The site on this HIT domain-containing protein from Lachnoanaerobaculum mixes methionines and aromatic rings with lysines and carboxylates, spread over helices and loops. An antibody Fv has to cover the nonpolar surface while leaving each nearby charge with a partner or access to water.

Target: MKDNNCAYCVQGDLLDKFGYPVGQMESGYLYIFKEQTKMGRVILAYKDHVSEIVDISDEERNLFFADVNKIAKVVHKVFAPSKVNYGMYGDTGCHLHMHIVPKYEGGDEWGSTFTMNPDKKYLKDSDYEEMAKIFRRDLNIEK

Starting Fv: VH: EVQLVESGGGLVKPGGSLRLSCAASGYTILFYETHWVRQAPGKGLEWIGYIVLALDELHYNEKFKTRFTISVDKAKNSAYLQMNSLRAEDTAVYYCTRDIGGSGISAYWGQGTLVTVSS VL: DIQMTQSPSSLSASVGDRVTITCRASEDISNKLAWYQQKPGKVPKLLIYDASSLHTGVPSRFSGTGSGTDYTLTISSLQPEDVATYFCQQTYKLPLTFGQGTKLEIK

Here is the predicted structure of the unmutated complex.
Amino acid sequence: MKDNNCAYCVQGDLLDKFGYPVGQMESGYLYIFKEQTKMGRVILAYKDHVSEIVDISDEERNLFFADVNKIAKVVHKVFAPSKVNYGMYGDTGCHLHMHIVPKYEGGDEWGSTFTMNPDKKYLKDSDYEEMAKIFRRDLNIEK
Amino acid sequence: EVQLVESGGGLVKPGGSLRLSCAASGYTILFYETHWVRQAPGKGLEWIGYIVLALDELHYNEKFKTRFTISVDKAKNSAYLQMNSLRAEDTAVYYCTRDIGGSGISAYWGQGTLVTVSS
Amino acid sequence: DIQMTQSPSSLSASVGDRVTITCRASEDISNKLAWYQQKPGKVPKLLIYDASSLHTGVPSRFSGTGSGTDYTLTISSLQPEDVATYFCQQTYKLPLTFGQGTKLEIK
């Protein structure tokens, strides 16, 4: 199912506002969140346009969370965060996705919830591709 | 395991130059603050500056800005401190450090490399 | 630049004593203060960040308090291995600056 107003369905310019494509996983698509105050923050978007985890089968939900776990292991290996936070928020969005957010003891927002859409730190364009290559290698996925 | 290893220290005459290296392992240096800090023998700690190559962030203590240059080679996972026009008061152990997630707090320290500036 | 002033410059205490070291900033640093320990012949080690948060692996006898311009490191019961020089550092704004250090010795 697709929606012409959904950044995850249409991709292109809508997605480019906030995400950098990494590649396809079994349950969906992985993106680097462009705002990198929390270095290594990524988004896993479910493969289909569904609103919430209650809208998919138990089996598909388990595959989605398995992919979240695989991504989080790579985040731990590469960025060595103190903890990873996970957020599925979508009051106004209609496409199931998971923010996977590394956090650092003594760093930004340690001890509280992460800000959904900060606007502070962005990588150079070529360095998003460098980060994406690291994820593709360690997850064994293509772009 | 996060590790930092400094090298390149030694004896140099006043007015000379040295390049210090900081080899990082256990993480990708491109994405982190790498700080340089020095400690003169028997003295306190002095912050030199830091770099985050991925963010185009490069900041110096103004005391050093005209003589010292910080850089990162992402292919070698290493940072560098180029020191020019060295003076006797630059004699110190030089450390590279990694911060805690953009905080400026030095959680990881190398073993340091000694620079001696003497006639 | 923010100047950091430690007191005392040195002190001697007995094993088991409660030891306090103070650090004063020349302006409000909003709890952006770290404490480091440097044992003789060793590199500095992070003890406390954000004025009061204990870094992983640091013994619980170390604690930090303070706010605004005035901060304190406390060792609740001094141990022989705590012989070191202690530094505070503000992380509030650039240039990052350290206190001059406090040398702690056992009587």
């Amino acid at each position: 199912m697709k929606d012409n107003n959904c950044a995850y369905c249409v991709q292109g310019d809508l997605l480019d506002k906030f995400g950098y494509p990494v590649g396809q996983m079994e349950s969906g698509y992985l993106y680097i969140f462009k705002e990198q105050t929390k270095m290594g923050r990524v988004i896993l978007a479910y493969k289909d346009h569904v609103s919430e985890i209650v809208d998919i089968s138990d089996e598909e939900r388990n595959l989605f969370f398995a992919d979240v776990n695989k991504i989080a292991k790579v985040v731990h290996k590469v960025f060595a965060p103190s903890k990873v936070n996970y957020g599925m928020y979508g009051d106004t969005g209609c496409h199931l996705h998971m923010h996977i957010v590394p956090k650092y003891e003594g760093g930004d927002e340690w001890g509280s919830t992460f800000t959904m859409n900060p606007d502070k730190k962005y990588l150079k364009d070529s360095d998003y591709e460098e980060m994406a290559k690291i994820f593709r290698r360690d997850l064994n996925i293509e772009k | 395991e996060v590790q930092l290893v400094e090298s390149g220290g030694g004896l140099v005459k006043p007015g000379g130059s040295l390049r210090l290296s900081c080899a990082a392992s256990g993480y990708t240096i491109l994405f982190y603050e790498t700080h340089w800090v020095r400690q003169a023998p028997g003295k306190g700690l002095e912050w030199i500056g830091y770099i985050v190559l991925a963010l185009d962030e490069l900041h110096y203590n103004e005391k050093f800005k005209t003589r010292f240059t910080i850089s990162v080679d992402k292919a070698k996972n290493s940072a560098y401190l180029q020191m020019n026009s060295l003076r006797a008061e630059d004699t110190a152990v030089y450390y590279c450090t990694r911060d805690i997630g953009g905080s400026g707090i030095s959680a990881y320290w190398g073993q340091g490399t000694l620079v001696t500036v003497s006639s | 630049d923010i100047q950091m002033t430690q007191s005392p410059s040195s002190l001697s205490a007995s094993v088991g004593d409660r030891v306090t070291i103070t650090c004063r900033a020349s302006e409000d640093i909003s709890n952006k203060l770290a404490w480091y320990q440097q044992k003789p012949g060793k590199v500095p080690k992070l003890l406390i960040y954000d004025a009061s948060s204990l870094h992983t692996g640091v013994p619980s006898r170390f604690s930090g308090t303070g706010s605004g311009t005035d901060y304190t490191l406390t060792i609740s019961s001094l141990q022989p291995e705590d012989v070191a020089t202690y530094f505070c550092q503000q992380t509030y704004k650039l240039p990052l600056t350290f206190g001059q250090g406090t040398k702690l010795e056992i009587k």

All structures and outcomes here are computed rather than measured, with each effect judged by comparing predicted interfaces. Binder residues carry HC (heavy chain) or LC (light chain), numbered sequentially along each chain, and unprefixed residues are the target's. Each step mutates the reference, meaning the best design so far.

## Step 1: HC 30 and 98

HC L30Q + HC R98G ranks far better than the start and becomes the reference. The leucine rests against D127, whereas glutamine hydrogen-bonds to E130, plausibly a better match for this acidic helix. Glycine removes an arginine that only grazes F79 and A80. Elsewhere, HC E57 gains a salt bridge to K121 and HC Y32 loses its hydrogen bond to Y104. Neither mutation can be credited alone.

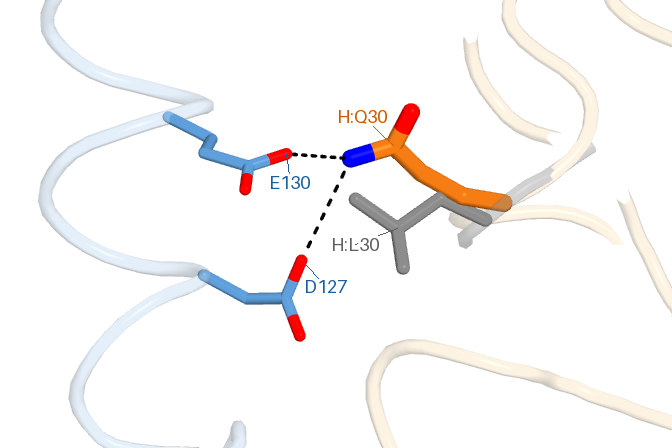
HC L30Q beside D127 and E130, with the old side chain gray, the new one orange and target residues blue. In every panel, a dashed line is a polar contact in that particular model; only those that persist from model to model count as bonds in the text.

## Step 2: HC 101

HC G101L scores below the reference. Glycine lies loosely beside Y104, G107 and D108. Leucine adds packing on E105, but the bridge from HC E57 to K121 and the hydrogen bond from LC Y49 to W110 disappear, suggesting that the bulk displaces its neighbors.

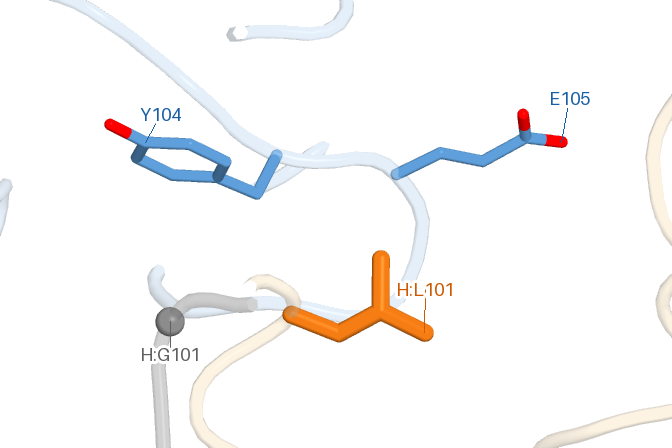
HC G101L with Y104 and E105.

## Step 3: HC 28, 31, 55 and 101

The calculation strongly disfavors HC T28K + HC F31S + HC L55W + HC G101V, and no reliable binding geometry emerges. In the reference, HC F31 covers M39, F79 and M131, while HC L55 fits against M39 and K121 through L123. Shrinking one and enlarging the other could spoil that fit, though the cause is unresolved.

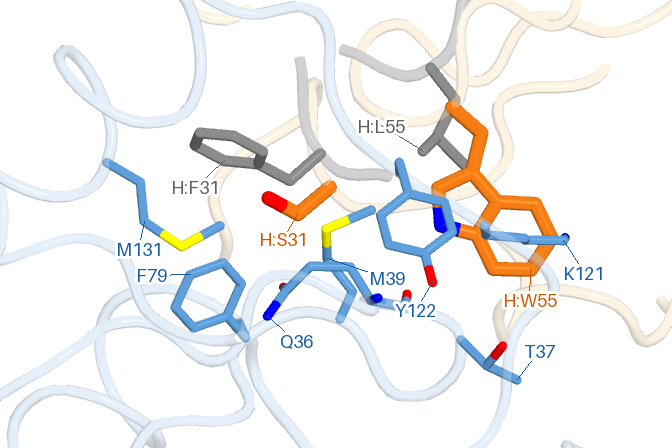
HC L55W + HC F31S laid onto the reference pose, near M39, F79, K121, Y122 and M131.

## Step 4: HC 26, 100 and 101, LC 55

HC G26A + HC I100D + HC G101E + LC H55Y ranks far worse, and its placement is uncertain. It replaces the isoleucine lying on Y104 and the histidine bonded to E105. Two new carboxylates near E105 and D108 may also be repelled.

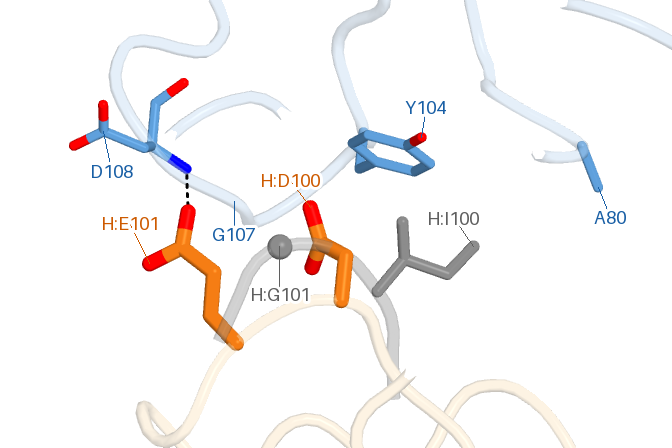
HC G101E + HC I100D with A80, Y104, G107 and D108.

## Step 5: HC 31

HC F31M is predicted to diminish binding sharply. Methionine still reaches M39 and M131 but loses F79. Since this mutation stands alone, hydrophobicity by itself seems insufficient: the patch probably needs the broad, rigid ring.

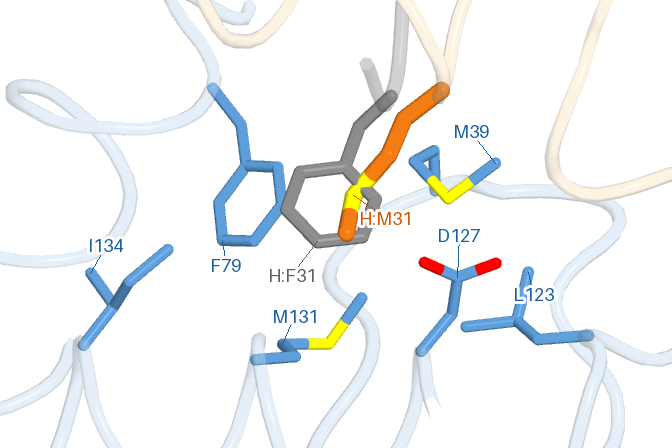
HC F31M among M39, F79, L123 and M131.

## Step 6: HC 28 and 56, LC 49 and 56

HC T28M + HC D56E + LC Y49R + LC T56Y scores far below the reference. Methionine gains packing on E130 and I134, but the longer acid at HC 56 loses its salt bridge to K124. LC 56 gives up its hydrogen bonds to E105, and LC R49 keeps E105 while losing G106 and W110. Together these losses probably outweigh the gain.

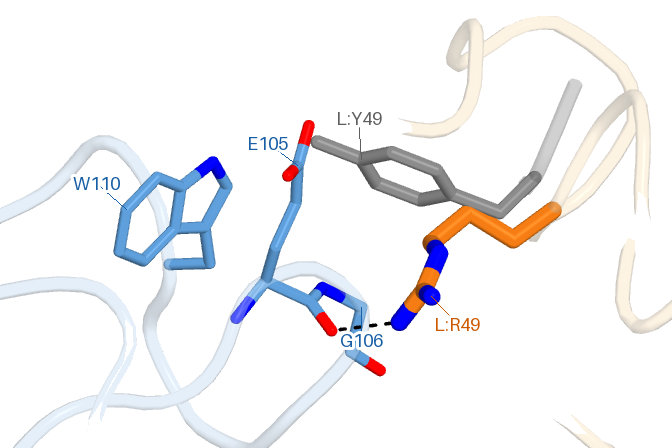
LC Y49R with E105, G106 and W110.

## Step 7: HC 31, 57 and 103, LC 49

HC F31L + HC E57P + HC S103D + LC Y49F is heavily disfavored, with no dependable pose to inspect. It removes the ring that meets F79, the acid paired with K121 and the hydroxyl of a tyrosine bonded to E105 and W110. Any of these could matter.

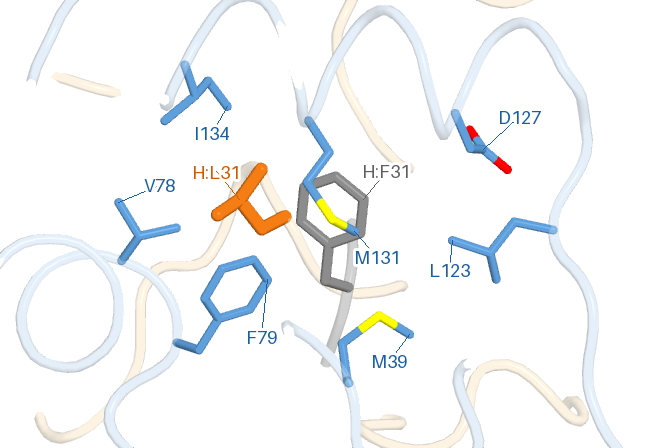
HC F31L near M39, F79, L123 and M131.

## Step 8: HC 28, 53, 98 and 105

HC T28V + HC L53D + HC G98R + HC I105L ranks better and replaces the step 1 design as the reference. Valine settles against I134, which threonine only brushes. Aspartate turns a marginal contact with K124 into a salt bridge and a backbone hydrogen bond, although it sits near the like-charged D127. HC 105 still touches G106, and HC 98 returns to arginine, so glycine there appears dispensable.

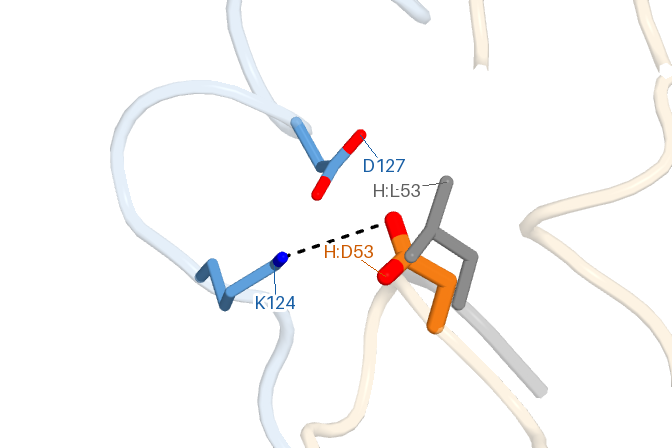
HC L53D beside K124 and D127.

## Step 9: LC 50

LC D50T leaves the ranking about level and is not kept. Aspartate hardly reaches G106 and threonine finds no lasting partner, as expected of a peripheral position.

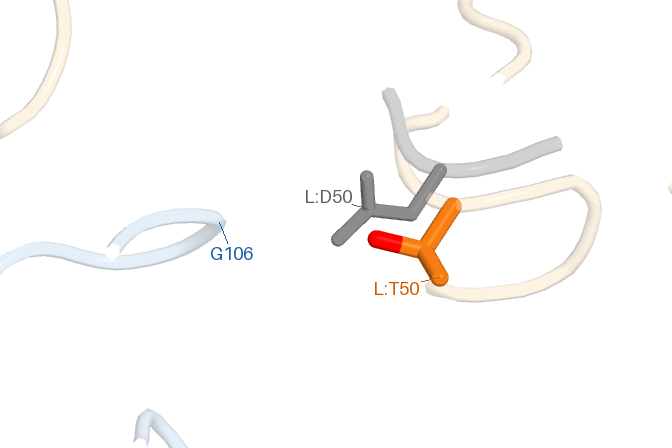
LC D50T beside G106.

## Step 10: HC 103, LC 49

HC S103G + LC Y49R roughly ties with the reference, which stays. The serine has little contact to lose. Arginine preserves tyrosine's packing on E105 and G106 and exchanges the hydrogen bond to E105 for a salt bridge, while HC I100 slips off Y104. This suggests that arginine alone does not explain step 6.

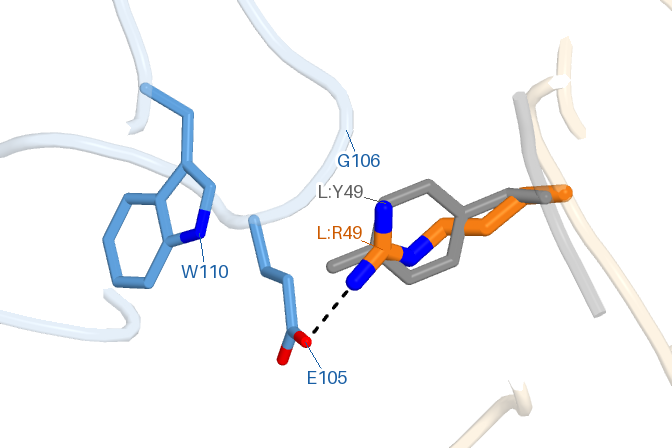
LC Y49R alongside E105, G106 and W110.

## Step 11: HC 54

HC A54Q ranks far worse and leaves the pose undetermined. Alanine sits against D127 while its backbone hydrogen-bonds to that of K124. So close an approach probably leaves no room for glutamine.

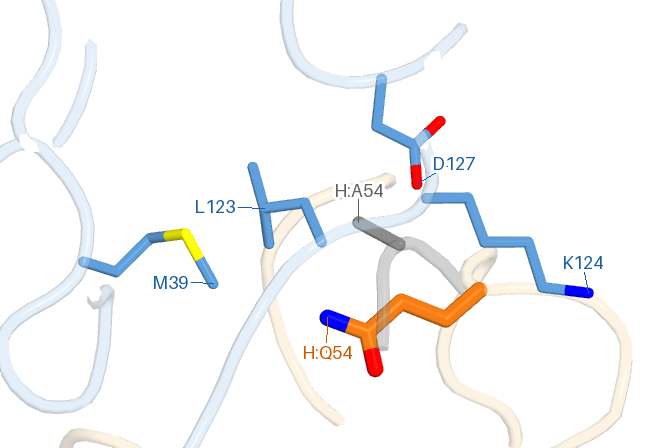
HC A54Q with M39, L123, K124 and D127.

## Step 12: HC 53

The reversion HC D53L is predicted to diminish binding. Leucine forfeits both the salt bridge and the backbone hydrogen bond to K124. This isolates one part of step 8 and suggests that pairing with the lysine is worth the proximity to D127.

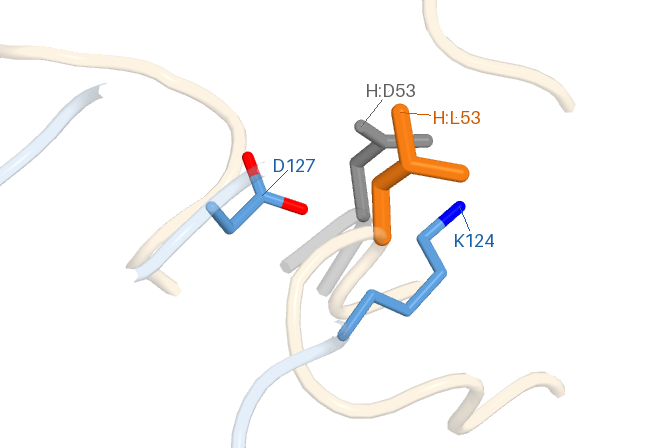
HC D53L beside K124 and D127.

## Step 13: HC 32

HC Y32F is predicted to boost binding greatly and becomes the reference. Tyrosine hydrogen-bonds to Y104 and the F79 backbone. Phenylalanine loses those bonds but keeps its packing on both residues and adds M39. Meanwhile HC R98 bonds to the F79 backbone, HC V28 pairs backbone to backbone with V78, and HC F31 reaches L123. Removing the hydroxyl may let the loop seat more snugly, even though HC E57 loses its bridge to K121.

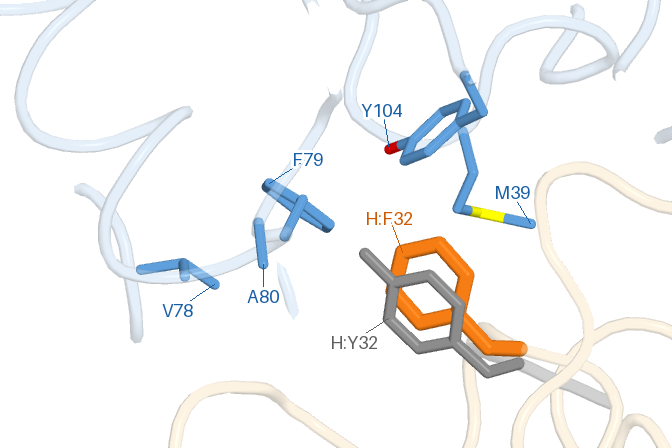
HC Y32F among M39, V78, F79, A80 and Y104.

## Step 14: HC 27 and 55

HC Y27G + HC L55M scores about the same and is not carried forward. HC 27 skims the target either way, and methionine keeps leucine's partners while adding Q36. HC F31 trades L123 for V78 and I134, and HC F32 loses M39 and F79, so gains and losses may cancel.

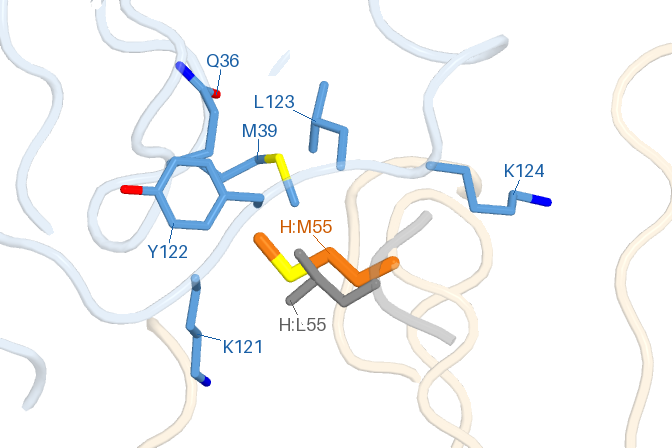
HC L55M with Q36, M39 and K121 through K124.

## Step 15: HC 57

HC E57N makes no real difference to the ranking, so the reference stands. The glutamate is by now only faintly in touch with K121, which may be why an asparagine without a steady contact costs so little.

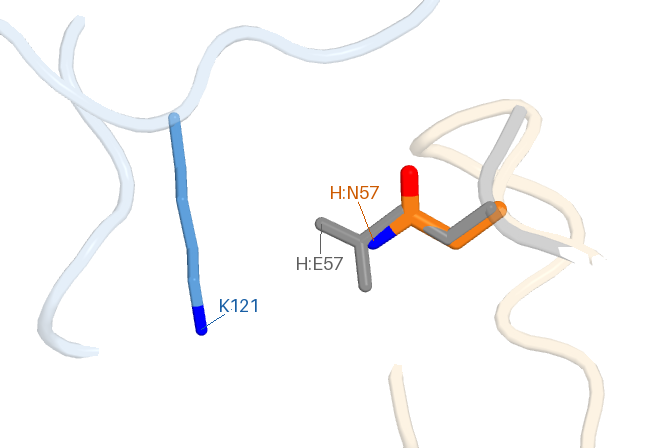
HC E57N beside K121.

## Step 16: HC 101, LC 49

The calculation disfavors HC G101R + LC Y49F. Unlike glycine, arginine reaches M39, but it brings positive charge close to K121. Phenylalanine retains the packing on E105 and G106 without the hydrogen bond to E105. Either change could be responsible.

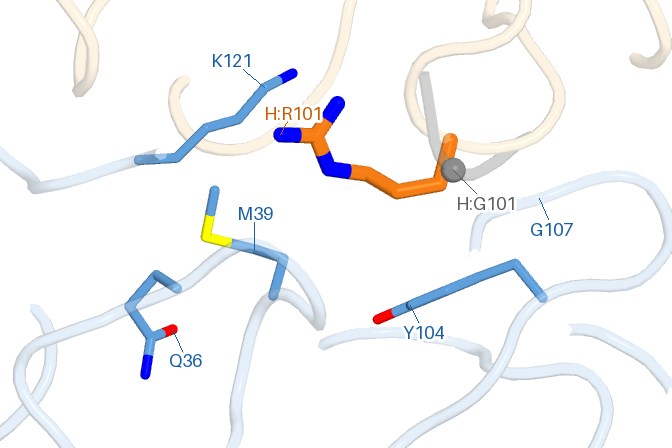
HC G101R near Q36, M39, Y104, G107 and K121.

## Step 17: HC 27, 32 and 98, LC 49

HC Y27F + HC F32P + HC R98W + LC Y49N ranks worse. Proline abandons M39, F79 and Y104, tryptophan leans on A80 instead of bonding to the F79 backbone, and asparagine loses E105. HC 27 stays marginal, so the other mutations are the likelier causes.

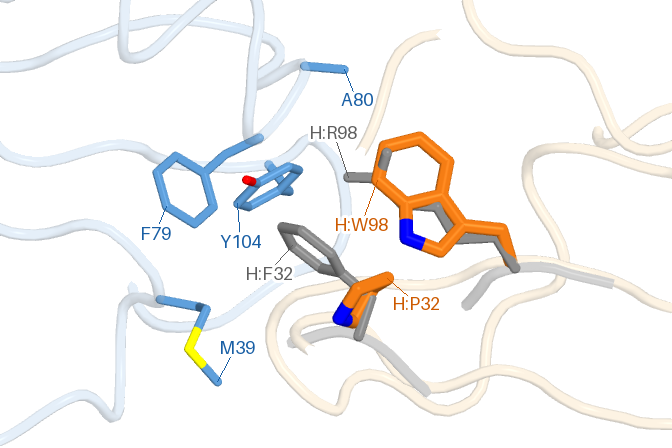
HC R98W + HC F32P with M39, F79, A80 and Y104.

## What this target wants

The best design comes from step 13 and ranks far better than the start. It carries HC T28V + HC L30Q + HC Y32F + HC L53D + HC I105L, with the light chain unchanged.

Final Fv: VH: EVQLVESGGGLVKPGGSLRLSCAASGYVIQFFETHWVRQAPGKGLEWIGYIVDALDELHYNEKFKTRFTISVDKAKNSAYLQMNSLRAEDTAVYYCTRDIGGSGLSAYWGQGTLVTVSS VL: DIQMTQSPSSLSASVGDRVTITCRASEDISNKLAWYQQKPGKVPKLLIYDASSLHTGVPSRFSGTGSGTDYTLTISSLQPEDVATYFCQQTYKLPLTFGQGTKLEIK

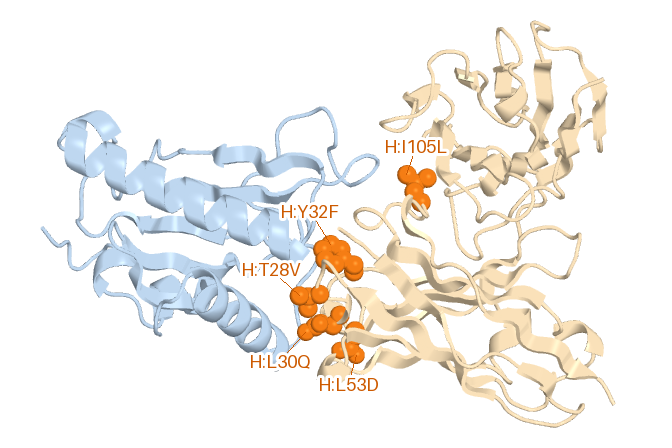
The final complex, with the target pale blue, the binder pale orange and side chains that differ from the start as orange spheres.

The predictions favor an aromatic center, with phenylalanines at HC 31 and HC 32 covering the patch around M39 and F79. Beside them, HC V28 meets V78 and I134, and leucine or perhaps methionine at HC 55 lies along K121 through L123. Aspartates at HC 53 and HC 56 pair with K124, while a small residue at HC 54 appears to let the backbones meet. HC R98 bonds to the F79 backbone, HC I100 covers Y104, and LC 49 and LC 56 supply polar partners for E105.

They disfavor losing the ring at HC 31, enlarging HC 54 or removing the acid at HC 53. Glycine is the safest choice at HC 101, since every variant replacing it scores lower, although only leucine is tested alone. The peripheral positions HC 27, HC 57 and LC 50 can tolerate change but show no predicted gain from it.